Student: The target is a dimethylallyltransferase from Photobacterium: MYKISKTDEDLKVVIPDNFSQQINQLMFELCKHSGPVTLSYLRYHQQSDGSQRRAKICYITAVSLGLNTNTAKLLAVTVELLHNASLIHDDVQDKDQKRRGQDALWVKASVEEAICLGDTLIVAAYHALSKINTPANSHLQATVCRRVMETIRGQMDDLSPQLPLTEQSYTLIATNKAAPLLSLSVELPALLAGEPSLAKALSNAASSFALAYQFYDDLCDQAQDAINQEPNIVNIRIHELAGSLNASDEDIGTAKDDIKRKILILLDQATSSLAPLPIEATVILQQTIKELKIRIEG

The starting design is an 86-residue minibinder: DFDDDDFDEEFLEDLKKYLEQLDFDNLNERQIRHLLAVIEDLGGDNFVNYSSEEIEKLKGMSKEELLKFLEKKYPKEFKKMMKVLQ

The two are predicted to dock like this:
Amino acid sequence: MYKISKTDEDLKVVIPDNFSQQINQLMFELCKHSGPVTLSYLRYHQQSDGSQRRAKICYITAVSLGLNTNTAKLLAVTVELLHNASLIHDDVQDKDQKRRGQDALWVKASVEEAICLGDTLIVAAYHALSKINTPANSHLQATVCRRVMETIRGQMDDLSPQLPLTEQSYTLIATNKAAPLLSLSVELPALLAGEPSLAKALSNAASSFALAYQFYDDLCDQAQDAINQEPNIVNIRIHELAGSLNASDEDIGTAKDDIKRKILILLDQATSSLAPLPIEATVILQQTIKELKIRIEG
Amino acid sequence: DFDDDDFDEEFLEDLKKYLEQLDFDNLNERQIRHLLAVIEDLGGDNFVNYSSEEIEKLKGMSKEELLKFLEKKYPKEFKKMMKVLQ
């Protein structure tokens, strides 16, 4: 009779089959006082069918740390609301016409309606936090405020970056845009579980991963971003290698290899930050890191 | 505990108030676009992209003409809207 590892089975957290629908409905409920026009635009935005990756990471982390499922959903929807607010406002600011194949809300309705919905979603995130009965609530709110302000700073810097962009200056902007909300996904559950040292360590790992994922997106988008004159870490590296002249295929290949190595270093940094932590706290981030490593090596 | 039916009475009352305050004979373009978005949400289907020319045509309609248009274009949703107004 072979012994099955309890660690593998004990660490498996099951997300409900209709989790995404539950989160979308909870977002709707949290926004209900904004009126039927605002709610109709929320429903329109929800049709783009995002992955809800941050909500899922938050829910799994919360349940793995022993929080009840209602609390876990409130934390997950808090992060999802903030993420969706940033998407709506970013599409306005970046003048993006499409989101996941659907017209961006500002195109479908107008800039004014998109601003109002994004504002509503930010307020609803704090509405969700208010439903969590904990003496730590003021600390959770302060943490969310700080991470939201970091995200806003990243977007402000991206709108008017100091040129020319360097690897260092681009990395700072990319980190501030991508990392804070993913960090909240693991930070909030750990803080609510009474583990502030764990919260800091998880958020550091999430931050490294978020940057790695942004660099991976840049690998995938390298040629299109060059055509559109959009900032991209691979294209910054190409310019450093080739100077102001047209880049050779060899320079493009070298730049891509350089960025792949940087991604793997960031993923190793995230893994190292997780290594000394309780395995139940890290399982979803470890799985997420592994999935990205596979995509890079494939 | 999170069921669409849990919103129905409060949402329907807000919808009723919204619809009752509209002057259907004198809607501006923004009010027409909002009304269309609200009606489309009653069915839960995709929103239709109306051109400025289409909105201007709707803006020129009387209340009776606009209600006939909504009934033809959104028959399921129109039925829900009229039930709310009762």
């Amino acid at each position: 009779m072979y012994k099955i590892s309890k660690t593998d089975e004990d660490l498996k957290v099951v997300i409900p089959d209709n989790f995404s629908q539950q989160i979308n409905q909870l977002m709707f409920e949290l926004c209900k006082h904004s009126g039927p026009v605002t709610l109709s635009y929320l429903r329109y935005h929800q049709q783009s069918d995002g992955s809800q990756r941050r909500a899922k990471i938050c829910y799994i982390t919360a349940v793995s740390l022993g929080l009840n499922t209602n609390t876990a959903k409130l934390l997950a929807v808090t992060v999802e609301l903030l993420h969706n607010a940033s998407l709506i406002h970013d599409d306005v600011q970046d003048k993006d016409q499409k989101r996941r194949g659907q017209d961006a809300l500002w195109v479908k309705a107008s800039v004014e309606e998109a601003i109002c919905l994004g504002d509503t979603l930010i307020v609803a995130a704090y509405h969700a936090l208010s439903k969590i009965n904990t003496p730590a609530n003021s600390h959770l709110q302060a943490t969310v405020c700080r991470r939201v302000m970091e995200t806003i700073r990243g977007q402000m810097d991206d709108l008017s970056p100091q040129l020319p962009l360097t690897e260092q200056s681009y990395t700072l902007i990319a980190t501030n845009k991508a990392a804070p909300l993913l960090s909240l996904s693991v930070e909030l559950p750990a803080l609510l579980a009474g583990e502030p040292s764990l919260a800091k360590a998880l958020s550091n790992a999430a931050s490294s991963f978020a940057l790695a994922y942004q660099f991976y997106d840049d690998l995938c988008d390298q040629a299109q971003d060059a055509i559109n004159q959009e900032p991209n870490i691979v294209n910054i590296r190409i310019h450093e290698l080739a100077g102001s002249l047209n880049a050779s295929d060899e320079d493009i290949g070298t730049a891509k290899d350089d960025i792949k190595r940087k991604i793997l270093i960031l993923l190793d940094q995230a893994t190292s930050s997780l290594a000394p932590l309780p395995i139940e706290a890290t399982v979803i981030l470890q799985q997420t890191i592994k999935e990205l490593k596979i995509r890079i090596e494939g | 505990d999170f069921d669409d039916d849990d919103f129905d009475e409060e949402f329907l009352e807000d919808l009723k108030k919204y619809l009752e305050q509209l002057d259907f004979d004198n809607l501006n373009e923004r009010q027409i676009r909002h009304l269309l978005a609200v009606i489309e949400d009653l069915g839960g289907d995709n929103f239709v992209n109306y051109s400025s020319e289409e909105i201007e045509k709707l803006k020129g309609m009387s209340k009776e003409e606009l209600l006939k248009f909504l009934e033809k274009k959104y028959p399921k949703e129109f039925k829900k809207m009229m039930k709310v107004l009762q």

Tutor: All the structures and binding outcomes here are computational estimates, and none has been measured.

Student: Suppose the binder has histidine in place of Phe2. Is it predicted to bind more poorly?

Tutor: No, about as well as before. Phe2, in the binder's opening loop, rests against the target's Leu26, while the more polar histidine finds no lasting partner. That hydrophobic contact seems dispensable, and the starting design remains the current lead.

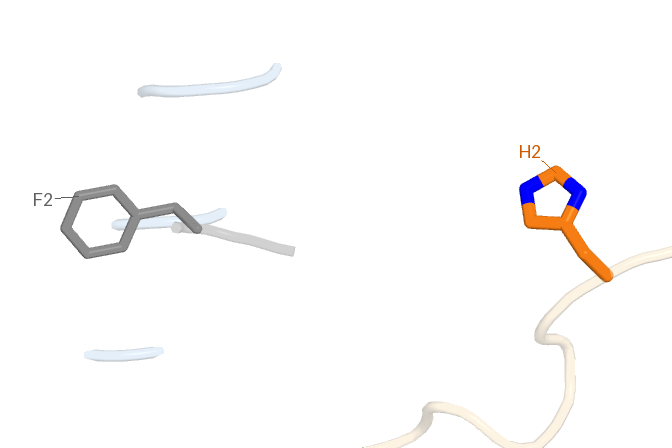
Histidine in place of Phe2, with the old binder overlaid on the new pose, the old side chain gray and the new one orange; target residues, blue in these close-ups, are too distant to appear here. The close-ups each come from a single predicted structure, whose polar contacts are dashed; only those that persist from model to model count as bonds in the text.

Student: What does threonine in place of Arg30 do to the modelled interaction?

Tutor: It loosens it. Arg30, in the binder's second helix, forms a salt bridge with the target's Glu113, and the mutant has no reliable docked position. Threonine is short and uncharged, so it probably cannot replace arginine's reach toward this acidic patch.

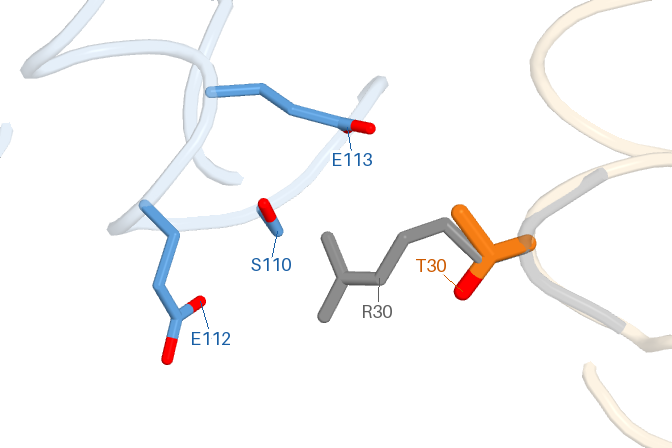
Threonine in place of Arg30, with the target's Ser110, Glu112 and Glu113.

Student: If the current lead acquires valine in place of Leu15, which way does predicted binding move?

Tutor: Probably nowhere. Both side chains only graze the target's Pro36 from the binder's first helix, so a smaller hydrophobic residue appears sufficient. The binder's Glu10 also loses a hydrogen bond to the target's His33, at no evident cost.

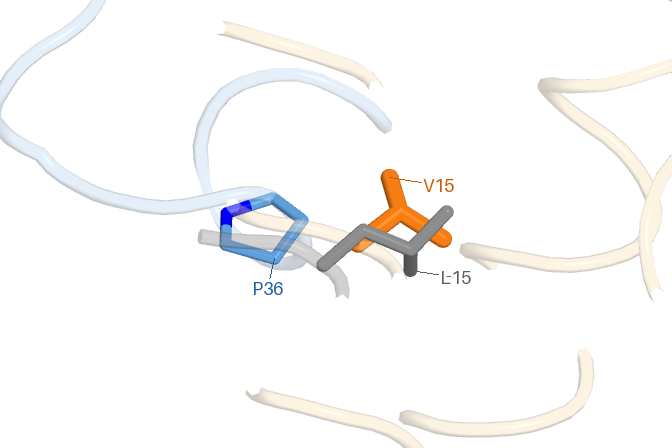
Valine in place of Leu15, with the target's Pro36.

Student: Would I regret ordering lysine in place of Ala37?

Tutor: Probably, since predicted binding gets far worse. Ala37, in the second helix, sits against the target's Tyr41, and with lysine the binder has no convincing placement. One plausible reason is that a positive charge is unwelcome beside an aromatic ring and the target's own Lys108.

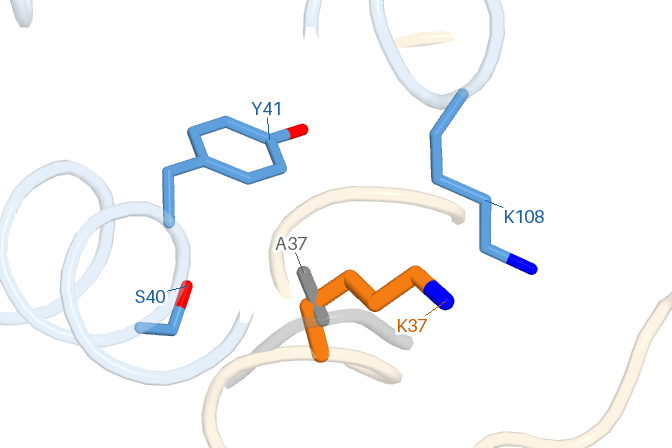
Lysine in place of Ala37, with the target's Ser40, Tyr41 and Lys108.

Student: Is binding gained or reduced with histidines in place of both Phe2 and Asp4?

Tutor: Neither, in the prediction. These loop residues give up the packing against the target's Leu26 and a faint touch on its Gln25, and neither histidine makes a stable contact. The tip of the binder apparently contributes little.

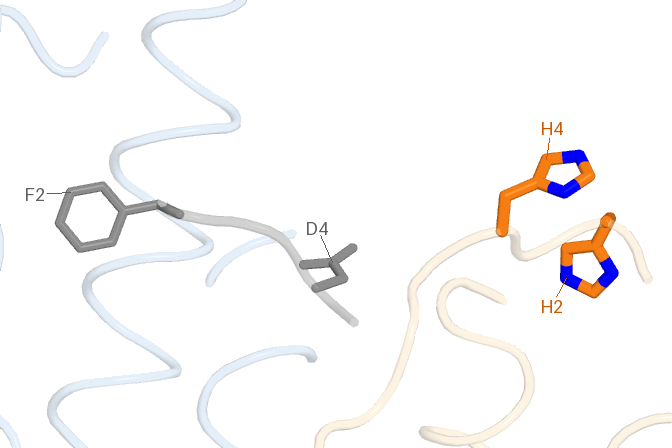
Histidines in place of Phe2 and Asp4, with the old binder overlaid on the new pose and no target residue near enough to draw.

Student: Suppose we put alanine in place of Gly44. Does that make a poorer binder?

Tutor: No, it is expected to be about as good. In the loop after the second helix, glycine and alanine alike just brush the target's Gln47. The added methyl group seems to fit without gaining anything.

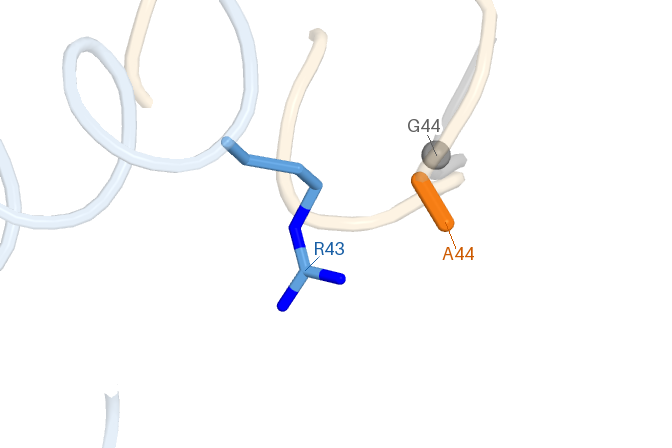
Alanine in place of Gly44, with the target's Arg43.

Student: Tell me what lysine in place of Glu10 does to the interaction.

Tutor: Nothing notable; the modelled interaction holds. Glu10, in the first helix, packs and forms a salt bridge with the target's Lys32 and hydrogen-bonds to its His33. Lysine keeps only a light touch on His33. Tolerating a charge reversal suggests that these bonds add little, perhaps because water competes for them.

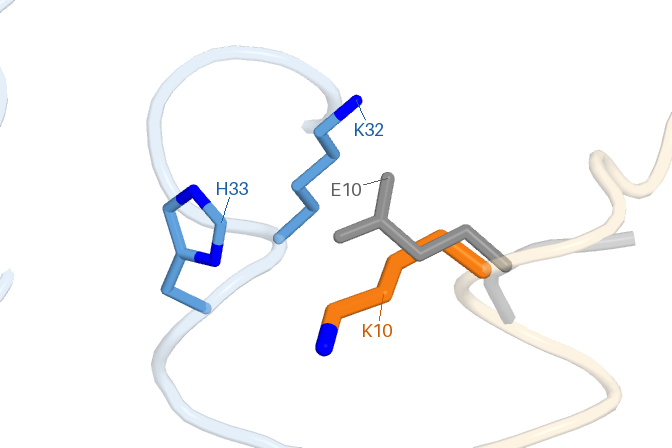
Lysine in place of Glu10, with the target's Lys32 and His33.

Student: Where does binding go if the current lead takes tyrosine in place of Phe2?

Tutor: It most likely stays flat. Tyrosine, like histidine, fails to hold the contact with the target's Leu26, and the hydrogen bond from the binder's Glu10 to the target's His33 disappears too. Again, neither appears essential.

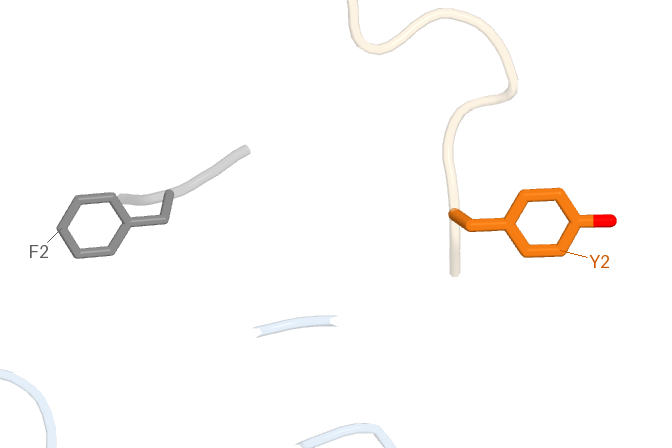
Tyrosine in place of Phe2, with the old binder overlaid on the new pose and no target residue within drawing range.

Student: Is methionine in place of Phe7 an order I'd regret?

Tutor: Not really, as predicted binding is unchanged. Neither side chain at this loop position has a consistent target contact, so there is apparently little to lose by exchanging them. The starting design is still the current lead.

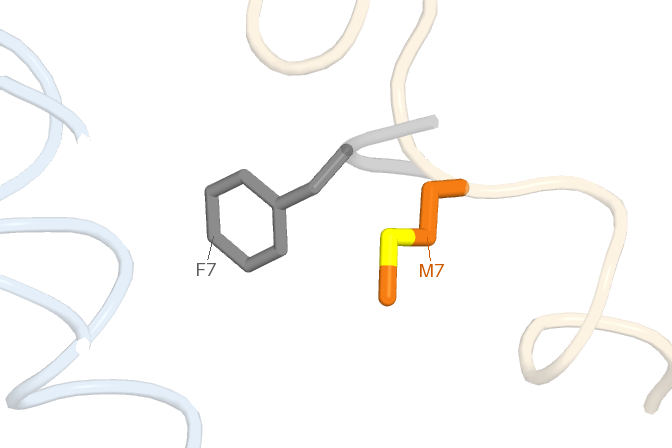
Methionine in place of Phe7, with the old binder overlaid on the new pose and no target residue close enough to show.

Student: Do we gain or lose binding with methionine in place of Ala37?

Tutor: We gain, by a large predicted margin. Alanine reaches only the target's Tyr41, whereas methionine packs against Ser40, Tyr41, Tyr44 and Lys108. Its flexible, nonpolar chain probably fills space that alanine leaves empty. Lysine is also long, so the contrast suggests that this site needs length without positive charge. The binder's Asn49 loses its hydrogen bond to the target's Asp103, but this mutant becomes the current lead.

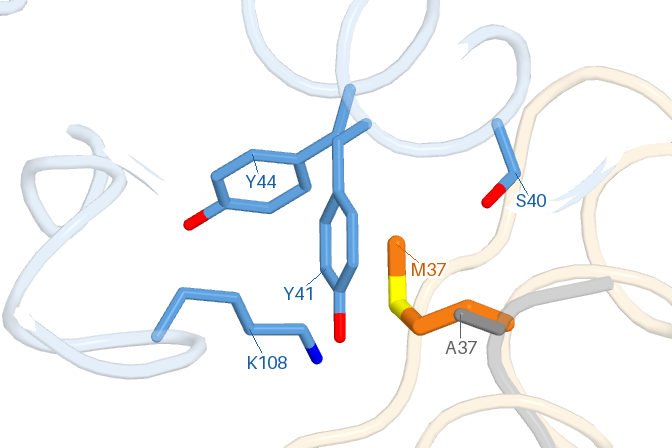
Methionine in place of Ala37, with the target's Ser40, Tyr41, Tyr44 and Lys108.

Student: Suppose the current lead now has arginine in place of Leu15. Is it a poorer binder?

Tutor: Yes, the prediction is poorer. Arginine presses against the target's Pro36, which leucine only grazes. The binder's Phe11 loses its own contact with Pro36, while its Phe7 picks up the target's Phe28. Since valine is tolerated here, the likely trouble is a long, charged side chain intruding on hydrophobic packing.

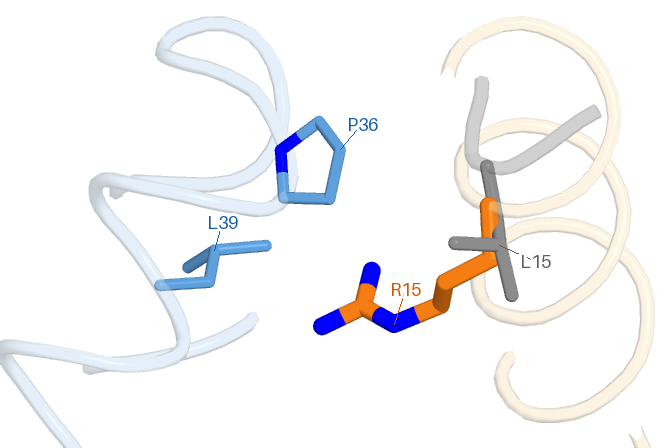
Arginine in place of Leu15, with the target's Pro36 and Leu39.

Student: What do glycine in place of Asp6 and leucine in place of Tyr18 do together?

Tutor: They loosen the predicted interaction. In the opening loop, Asp6 has no regular partner, and glycine just skims the target's Arg43. In the first helix, Tyr18 covers the target's Pro36 and Val37, but leucine reaches only Pro36. The binder's Arg30 also loses its salt bridge to the target's Glu113, and its His34 stops packing on the target's Tyr41. The missing ring may unsettle the neighboring helix, though glycine's flexibility could matter too, and neither mutation is tested alone.

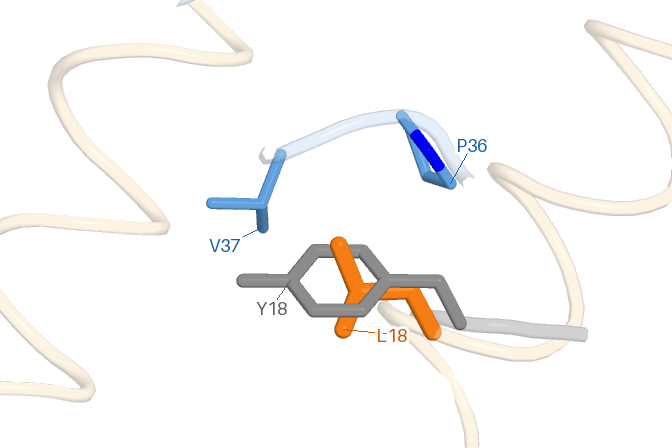
Leucine in place of Tyr18, with the target's Pro36 and Val37.

Student: If the current lead acquires leucine in place of Asn46, which direction does binding take?

Tutor: Probably neither, going by the model. Both residues make only glancing contact with the target's Gln47 from the loop after the second helix. A hydrophobic side chain presumably needs more surface to lie against before it helps.

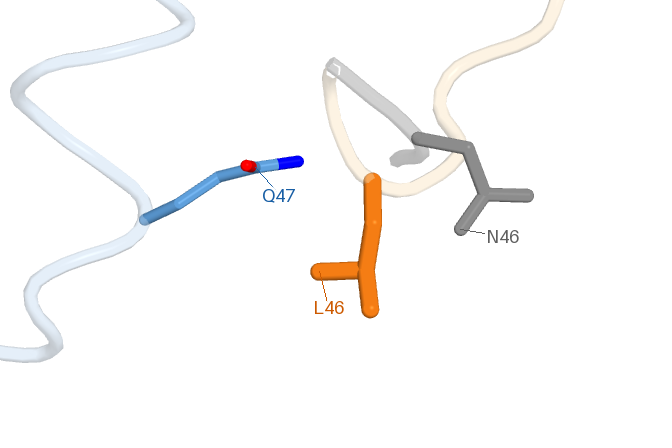
Leucine in place of Asn46, with the target's Gln47.

Student: Would I regret ordering proline in place of Met37 along with isoleucine in place of Val38?

Tutor: Probably; binding is expected to be far worse. Met37 fills the site by the target's Tyr41 and Tyr44, and Val38 lies against its Pro36 and Val37. With both replaced, no dependable complex emerges. Proline removes methionine's reach and tends to distort helices, making it the natural suspect, but crowding by isoleucine cannot be excluded.

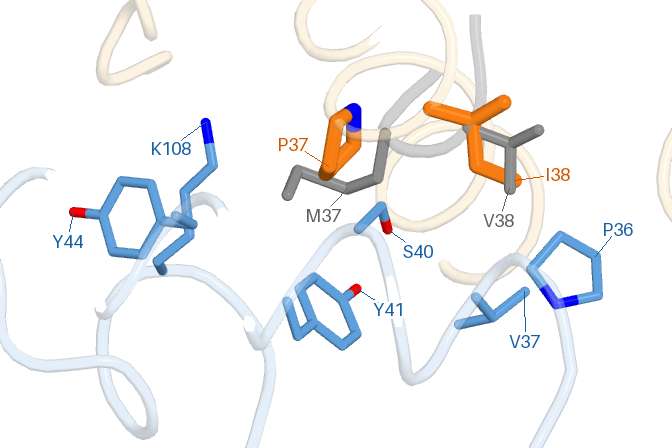
Proline in place of Met37 and isoleucine in place of Val38, with the target's Pro36, Val37, Ser40, Tyr41, Tyr44 and Lys108.

Student: Is binding gained or reduced with tyrosine in place of Asp6?

Tutor: Gained, according to the prediction. Where aspartate has no lasting contact, tyrosine packs against the target's Gln25, Phe28 and Arg43. Its binder neighbors join in, Asp5 against the target's Gln25 and Phe7 against its Phe28. A broad ring suits both aromatic and arginine side chains and may anchor this loop. This mutant, which keeps Met37, becomes the current lead.

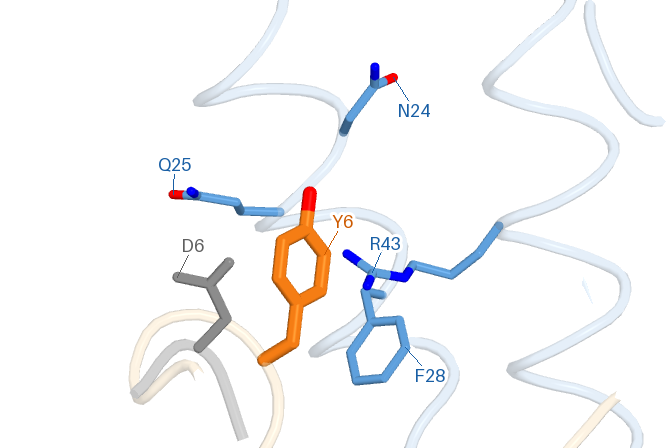
Tyrosine in place of Asp6, with the target's Asn24, Gln25, Phe28 and Arg43.

Student: Suppose there is glutamine in place of His34. Is the binder any poorer?

Tutor: No, it is modelled as about equal. From the second helix, glutamine keeps histidine's hydrogen bond to the target's Glu113 and its packing on Val37, but misses Tyr41. The binder's Arg30 gains packing on Glu113, while its Phe7 and Met37 lose the target's Phe28 and Ser40, respectively. Retaining a hydrogen-bond donor may be what makes the swap tolerable. The current lead keeps His34.

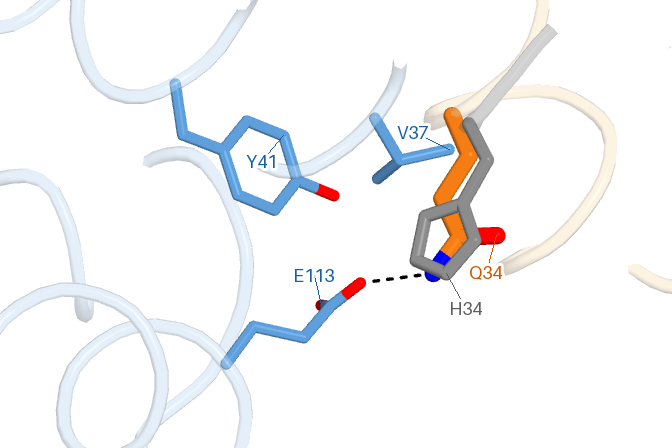
Glutamine in place of His34, with the target's Val37, Tyr41 and Glu113.

Student: What happens to the interaction with proline in place of Asp5 and tyrosine in place of Phe11?

Tutor: It is predicted to tighten. Proline packs against the target's Gln25 as aspartate does, and tyrosine, in the first helix, keeps phenylalanine's contacts with the target's Phe28, Pro36 and Leu39. The binder's Arg30 adds packing on the target's Glu113. Such similar contacts don't really explain the gain. Proline might stiffen the loop, but neither mutation can be credited separately. Both are carried forward.

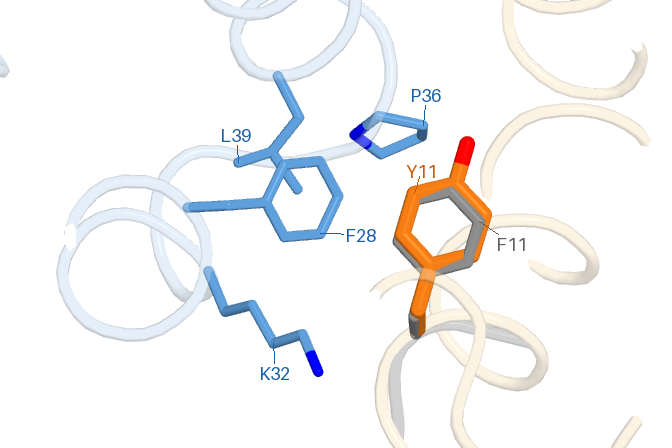
Tyrosine in place of Phe11, with the target's Phe28, Lys32, Pro36 and Leu39.

Student: Which design comes out best overall?

Tutor: The one carrying Pro5, Tyr6, Tyr11 and Met37, which has a confidently modelled interface and is predicted to bind far better than the start: DFDDPYFDEEYLEDLKKYLEQLDFDNLNERQIRHLLMVIEDLGGDNFVNYSSEEIEKLKGMSKEELLKFLEKKYPKEFKKMMKVLQ

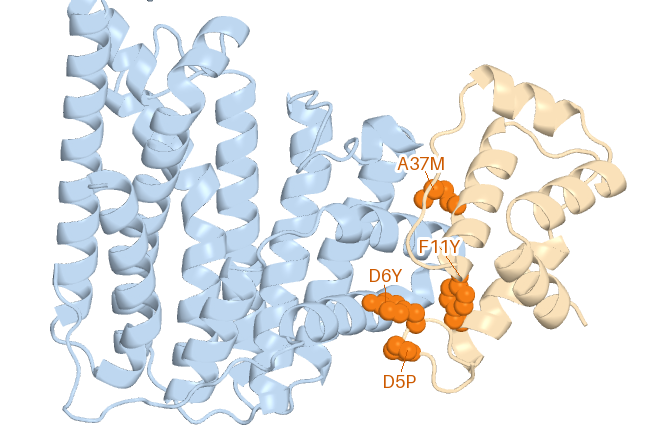
The whole final complex, with the target pale blue, the binder pale orange and the side chains that differ from the start as orange spheres.

Student: So what does this target want from a binder?

Tutor: The predictions favor filling its helical surface with uncharged side chains at particular spots. The clearest is binder position 37, where methionine reaches the target's Ser40, Tyr41, Tyr44 and Lys108. Next is an aromatic ring at binder position 6, against the target's Gln25, Phe28 and Arg43. The binder's Tyr11, Tyr18 and Val38 cover the hydrophobic patch around the target's Pro36, though their individual contributions are not isolated.

Facing the target's Glu112 and Glu113, the predictions favor arginine at binder position 30, with a hydrogen-bond donor such as histidine or glutamine at 34. The binder's Asp41 also pairs with the target's Arg43, but that bridge is untested.

They argue against lysine at binder position 37, arginine at 15 and a short, neutral residue at 30. They also disfavor Pro37 paired with Ile38, and Gly6 paired with Leu18. The substitutions tried at binder positions 2, 4, 7, 10, 44 and 46 make little predicted difference.